# Editing a minibinder for an archaeal Hsp90 activator homologue

The target is the Activator of Hsp90 ATPase homologue 1/2-like C-terminal domain-containing protein from Candidatus Nitrosarchaeum limnium.

Target sequence: MKNELTVRKTVKISANASKVWDAITNPKVIKKYLFGTKVISTWKVGSEIIFEGNWEGKKFRDKGIIEKIEIQKLFQYTYWSIFSGMEDKKENYSLVTFELSGDDKTTKLTVSQKGFADKASQEHSDKGWRTVLQKIKVLLEE

Starting binder: QPYPKTYGLDINFYGSDAFADAYMRALRRAEAEGDEAALRELKIIFFAALYGLPVEEYRRLLEQ

Computed backbone of the complex, before any changes:
Amino acid sequence: MKNELTVRKTVKISANASKVWDAITNPKVIKKYLFGTKVISTWKVGSEIIFEGNWEGKKFRDKGIIEKIEIQKLFQYTYWSIFSGMEDKKENYSLVTFELSGDDKTTKLTVSQKGFADKASQEHSDKGWRTVLQKIKVLLEE
Amino acid sequence: QPYPKTYGLDINFYGSDAFADAYMRALRRAEAEGDEAALRELKIIFFAALYGLPVEEYRRLLEQ
Repeated sequence: MKNELTVRKTVKISANASKVWDAITNPKVIKKYLFGTKVISTWKVGSEIIFEGNWEGKKFRDKGIIEKIEIQKLFQYTYWSIFSGMEDKKENYSLVTFELSGDDKTTKLTVSQKGFADKASQEHSDKGWRTVLQKIKVLLEE
Repeated sequence: QPYPKTYGLDINFYGSDAFADAYMRALRRAEAEGDEAALRELKIIFFAALYGLPVEEYRRLLEQ
């Protein structure tokens, strides 16, 4: 069966696009809502992006390739994690896209992800993205 | 599955707006009180969903 399993979630944030863009591309801000996760990247299309987490001394690295950057509009990268249970091969990567729209006072931030291996993973991630977006919203509206 | 160390947060309602609000309240309380046990559980809950896993499966993988 060929299904494209996807997630798409949107939140409205009372902040301008520049501030929201900073939250999704600035490692210092990302640390605040991803529990200290380090982001390592040169921020160029075609370059690697690494998300390094730490659990009680044990390091985990999620990674991907940056596919698109349109300042304050679109940020897209491929994504793989050891927690996926799949080998680190190109065909096992999902695609994460952040889109921004709005005006000087309010930004709609939309995250989408596609290429999930199965329905269960899609359903869990669908639930999780809502909470991630809420953390970003709360952080920026402080 | 109830997680008493998270001030009554109920993961059966995961994905709802109400759950997202409750999660943020629990997190702010745990941070304000220095409640390391609650912070630990909230982190597990958060990343399990983001990785697309049931909470107990993610916890098991962390313990390997």

Every structure and outcome here comes from computation, not from measurement.

## Round 1: A49V

The binder's Ala49, in helix 2, only grazes the target's His124, Ser125 and Gly128. The edit makes it valine.

Binding-wise, the A49V variant is predicted to be improved, and it becomes the current lead. Val49 rests against target Gly128 and forms a backbone-to-backbone hydrogen bond with Ser125. Glycine has no side chain, so it probably leaves a hollow that valine fills better than alanine. Elsewhere, binder Ser16 gains contact with target Asp126 and Lys127, while binder Tyr14, Ala20 and Leu27 lose some packing.

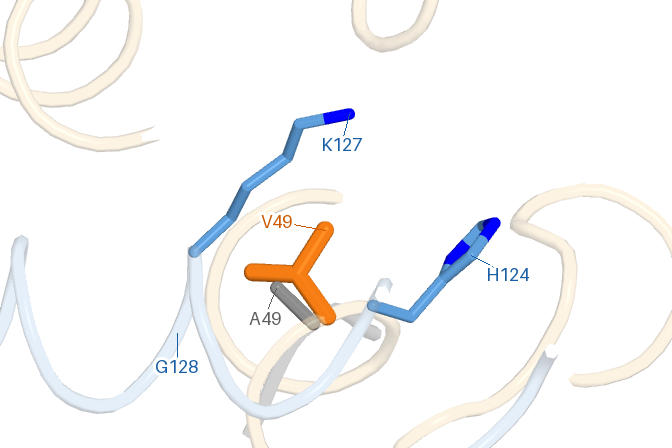
A49V beside target His124, Lys127 and Gly128, with the old side chain gray, the new one orange and target residues blue. Each close-up shows one of several predicted models, with close polar atoms joined by dashes; the text follows the consensus of the predictions, so the two can differ.

## Round 2: L50F

Next door, binder Leu50 nestles against target Gly128, Trp129 and Val132, and its backbone hydrogen-bonds to Ser125. It becomes phenylalanine.

Here is the call for L50F: predicted binding is sharply down. Phe50 packs with the same partners, but the Ser125 bond is lost, as are binder Ser16's new contacts. The rigid ring may fit this spot poorly enough to nudge the binder out of place.

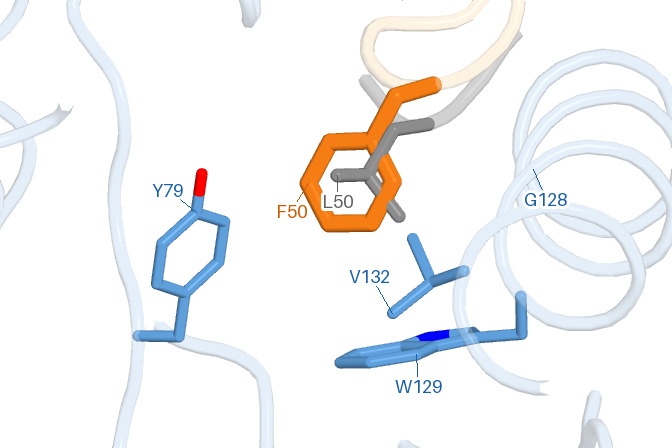
L50F with target Tyr79, Gly128, Trp129 and Val132.

## Round 3: L62Q

In helix 3, binder Leu62 lies against target Trp55 and Phe83, with a backbone hydrogen bond to Lys58. Glutamine takes its place.

The L62Q variant is one to drop, modelled as binding far worse. Gln62 keeps no consistent contact with the target. A polar amide is costly to pull out of water, which likely makes it a poor substitute for leucine against these aromatic rings.

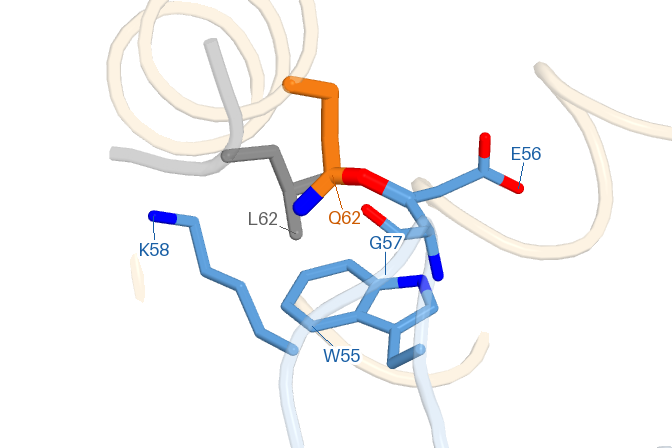
L62Q near target Trp55, Glu56 and Lys58, with the old binder overlaid on the new pose.

## Round 4: F46W

Binder Phe46 reaches from helix 2 to target Leu34, Phe35, Thr131, Val132 and Lys135. The edit swaps in tryptophan.

Expected affinity for the target after F46W: greatly reduced. The variant cannot be placed reliably on the target, so there are no new contacts to read. Plausibly, phenylalanine already fills the space between the target's loop and helix, leaving no room for a double ring.

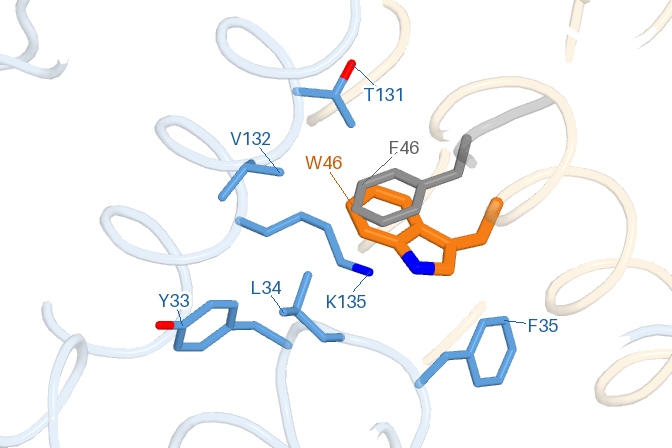
F46W among target Leu34, Phe35, Thr131, Val132 and Lys135.

## Round 5: L53Y

Leu53, in the binder's loop after helix 2, hydrogen-bonds through its backbone to target His124. It becomes tyrosine.

Binding-wise, the L53Y variant is predicted to be severely impaired. Tyr53 lies against target Trp55 and Lys58, in a different part of the site. The His124 bond is gone, and binder Ser16 leaves target Asp126 and Lys127. This suggests a rearrangement that costs more than the new packing returns.

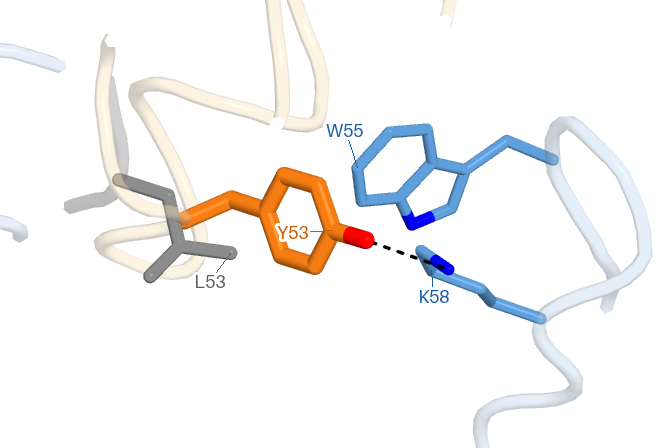
L53Y with target Trp55 and Lys58, the old binder superimposed on the new pose.

## Round 6: L50I

Binder Leu50, which touches target Gly128, Trp129 and Val132, now becomes its isomer, isoleucine.

The call for L50I: computed binding is far down. Ile50 keeps only Val132 and also loses the backbone bond to target Ser125. Isoleucine branches closer to the backbone than leucine does. Taken with L50F, this suggests that the position needs leucine's shape as well as its greasiness.

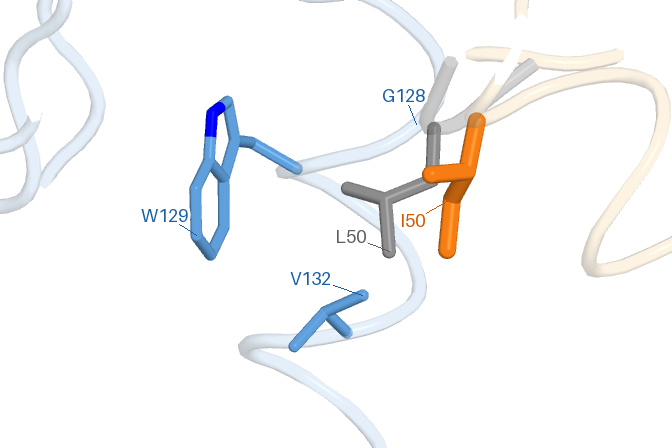
L50I against target Gly128, Trp129 and Val132.

## Round 7: D17W

In helix 1, binder Asp17 forms a salt bridge with target Arg130. The edit replaces it with tryptophan.

The D17W variant is a drop, with much weaker predicted binding. No dependable model of the complex emerges. Tryptophan cannot supply a negative charge to pair with arginine, and it adds considerable bulk; either change could be responsible.

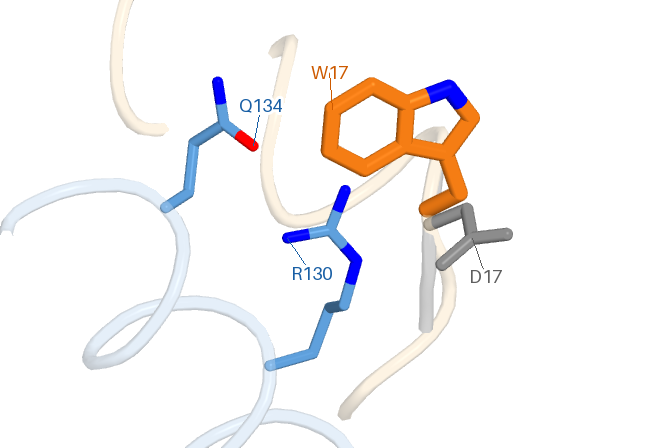
D17W near target Arg130 and Gln134, with the variant overlaid on the earlier design's pose.

## Round 8: A20M

One helical turn along, binder Ala20 sits against target Arg130 and Thr131. It becomes methionine.

Predicted affinity after A20M: greatly reduced. Met20 touches the same residues and finds no new partner, while binder Ser16 loses hold of target Asp126 and Lys127. The longer side chain may act as a wedge where the helices need to sit close.

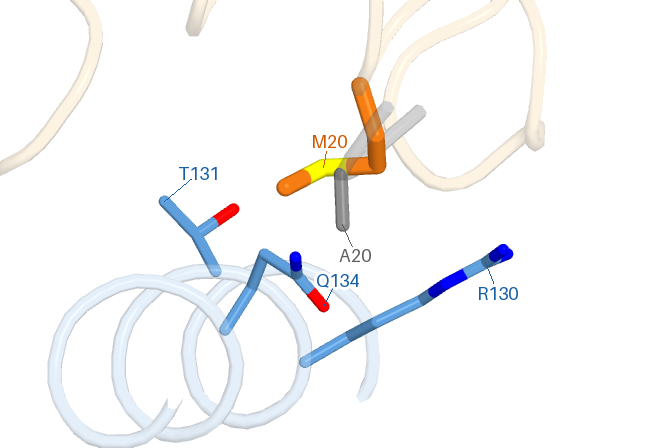
A20M beside target Arg130, Thr131 and Gln134.

## Round 9: Y51F

Binder Tyr51, in helix 2, hydrogen-bonds to target Asp62 and packs against it, Ser81 and Phe83. Changing it to phenylalanine removes just the hydroxyl.

Binding-wise, the Y51F variant is heavily impaired in the prediction. The ring keeps target Phe83 but trades Asp62 and Ser81 for Trp55 and Phe60. The hydroxyl probably holds the ring in a particular spot, and extra aromatic neighbors do not make up for leaving it.

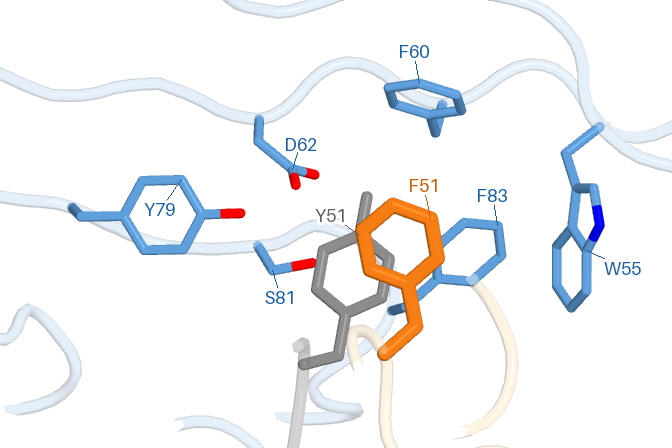
Y51F among target Trp55, Phe60, Asp62, Ser81 and Phe83.

## Round 10: I11D

Binder Ile11, in the loop before helix 1, makes a backbone hydrogen bond to target Lys127. It becomes aspartate.

Here is the call for I11D: predicted binding is about flat, so the current lead still carries only A49V. Asp11 just brushes Lys127, forming no salt bridge despite the opposite charges. Binder Ser16 gains a hydrogen bond to target Lys9, and binder Leu62 reaches target Phe60. The gains and losses may simply cancel.

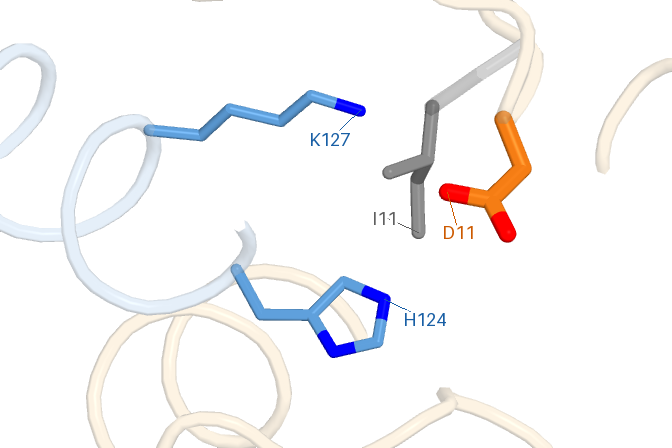
I11D near target His124 and Lys127.

## Round 11: I44R

Binder Ile44, in helix 2, leans on target Trp55. The edit puts arginine there.

The I44R variant is dropped, as it is expected to bind far worse. Its position on the target is too uncertain to assign contacts. Arginine can stack on tryptophan, but here a long, charged chain seems a poor replacement for compact hydrophobic packing.

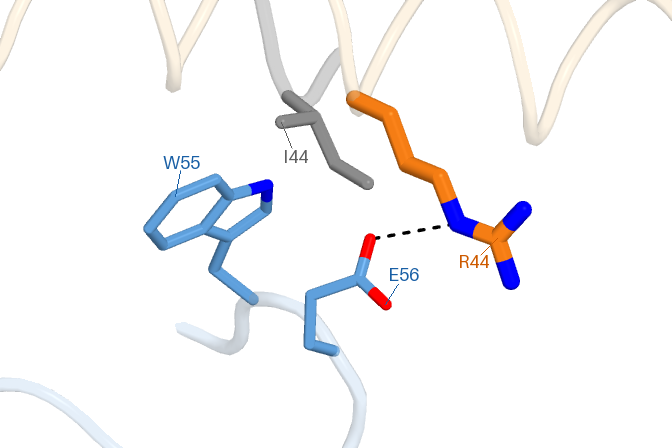
I44R beside target Trp55 and Glu56.

## Round 12: S16A

Binder Ser16, in helix 1, hydrogen-bonds to target Asp126 and packs against it, Lys127 and Arg130. It becomes alanine.

Predicted affinity for the target after S16A: improved. The current lead now carries both A49V and S16A. Ala16 keeps the packing without the hydrogen bond. Farther off, binder Val49 gains target His124 and binder Leu62 gains target Phe60, though binder Leu53 loses its bond to His124. Alanine favors helices more than serine and is easier to bury, which may outweigh the lost bonds.

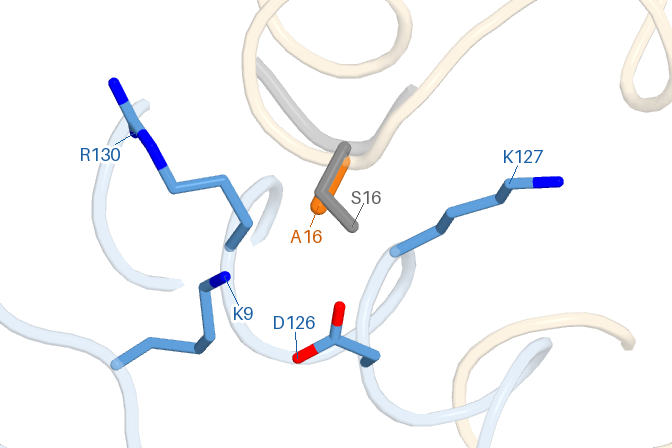
S16A with target Lys9, Asp126, Lys127 and Arg130.

## Round 13: G52E

Just past helix 2, binder Gly52 makes a backbone hydrogen bond to target Ser121. The edit introduces glutamate.

Binding-wise, the G52E variant is modelled as badly impaired. Glu52 touches Ser121, but the bond is gone. Binder Phe47 and Ala48 gain contacts, while Ala16, Val49 and Leu50 lose some. Glycine allows backbone angles that other residues resist, so the edit may distort this turn.

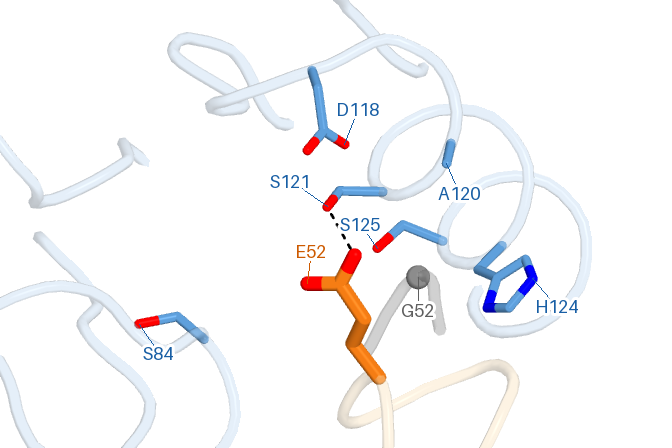
G52E near target Asp118, Ser121, His124 and Ser125.

## Round 14: Y51W

Binder Tyr51, partner of target Asp62, Ser81 and Phe83, now becomes tryptophan.

The call for Y51W: predicted binding is down. Trp51 hydrogen-bonds to target Asp62 and Tyr79 and packs with Trp55, Phe60 and Phe83. Like Phe51, though, it loses the packing on Asp62 and Ser81. Nearby contacts reshuffle too, with binder Arg40 and Lys43 coming off target Trp55. Keeping a hydrogen bond may explain why the setback is milder than with Y51F, but tyrosine's fit seems to matter as well.

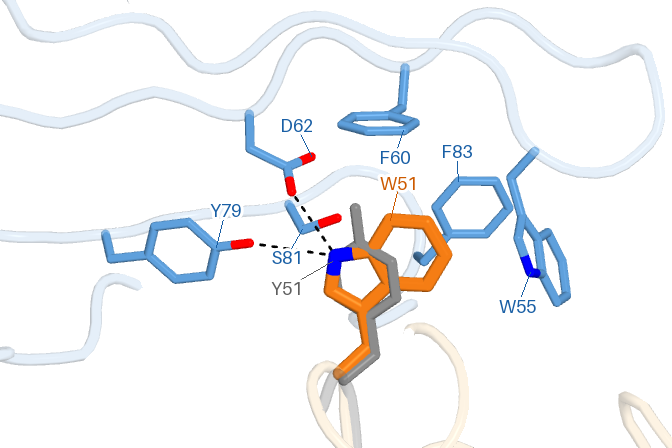
Y51W among target Trp55, Phe60, Asp62, Tyr79 and Phe83.

## Round 15: F19K

Binder Phe19, in helix 1, rests on target Lys127. It becomes lysine.

The F19K variant is a drop, computed to bind the target far worse. It yields no trustworthy bound arrangement. A likely cause is the loss of a nonpolar ring against the hydrocarbon stem of Lys127, perhaps compounded by repulsion between positive charges.

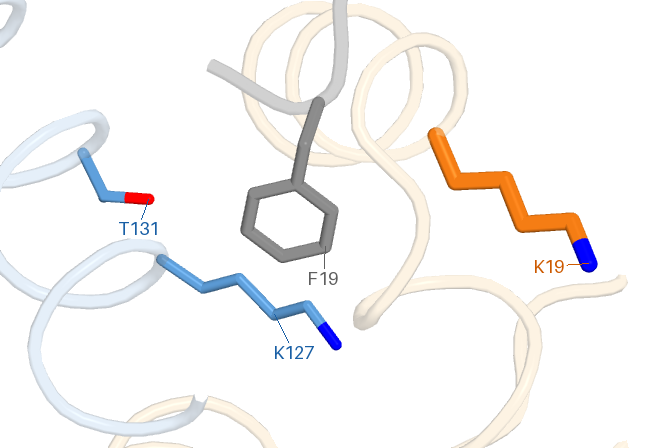
F19K beside target Lys127 and Thr131.

## Round 16: F19H

The same binder Phe19, lying against target Lys127, is changed to histidine.

Expected affinity after F19H: greatly reduced. His19 makes no lasting contact, and the binder shifts. Its Ile11 and Ala16 lose target Lys127, while helix 2 gains contacts at target Trp55 and Glu56. Histidine is mostly neutral, so both Phe19 edits point to a need for hydrophobic bulk rather than to charge repulsion alone.

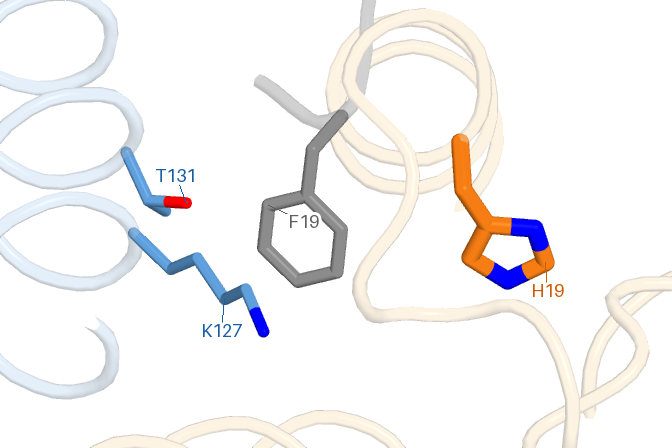
F19H beside target Lys127 and Thr131.

## The final design: A49V and S16A

The best design combines A49V and S16A. It is predicted to bind far better than the starting binder, and its interface is modelled with confidence.

Final binder: QPYPKTYGLDINFYGADAFADAYMRALRRAEAEGDEAALRELKIIFFAVLYGLPVEEYRRLLEQ

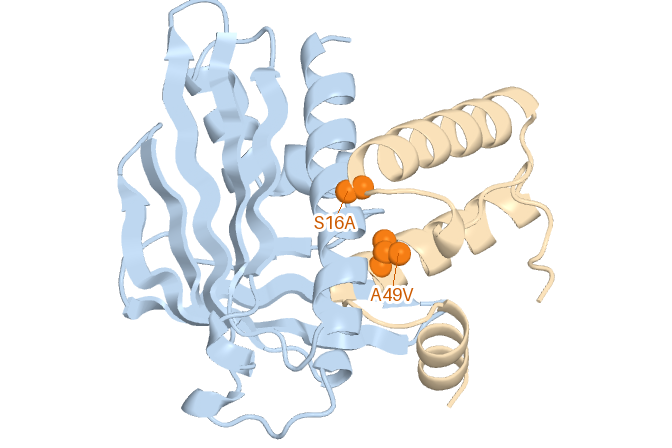
The final complex, with the target pale blue, the binder pale orange and the A49V and S16A side chains as orange spheres.

## What this target wants from a binder

The predictions favor a closely fitted hydrophobic face on binder helix 2: Phe46 between target Phe35 and Val132, valine at 49 over target Gly128, and leucine at 50 against target Trp129. Binder Tyr51 supplies both a ring for target Phe83 and a hydroxyl for target Asp62. Aliphatic side chains at binder positions 44 and 62 suit target Trp55.

On binder helix 1, they favor alanine at 16 and 20, a nonpolar ring at 19 against target Lys127, and an acid at 17 facing target Arg130. Glycine is preferred at binder position 52, while position 11 tolerates aspartate.

They argue against enlarging binder positions 20, 46, 50 and 51, putting tyrosine at 53, or placing polar side chains at 19, 44 and 62. The predicted gains come from small edits that appear to refine contacts already within reach.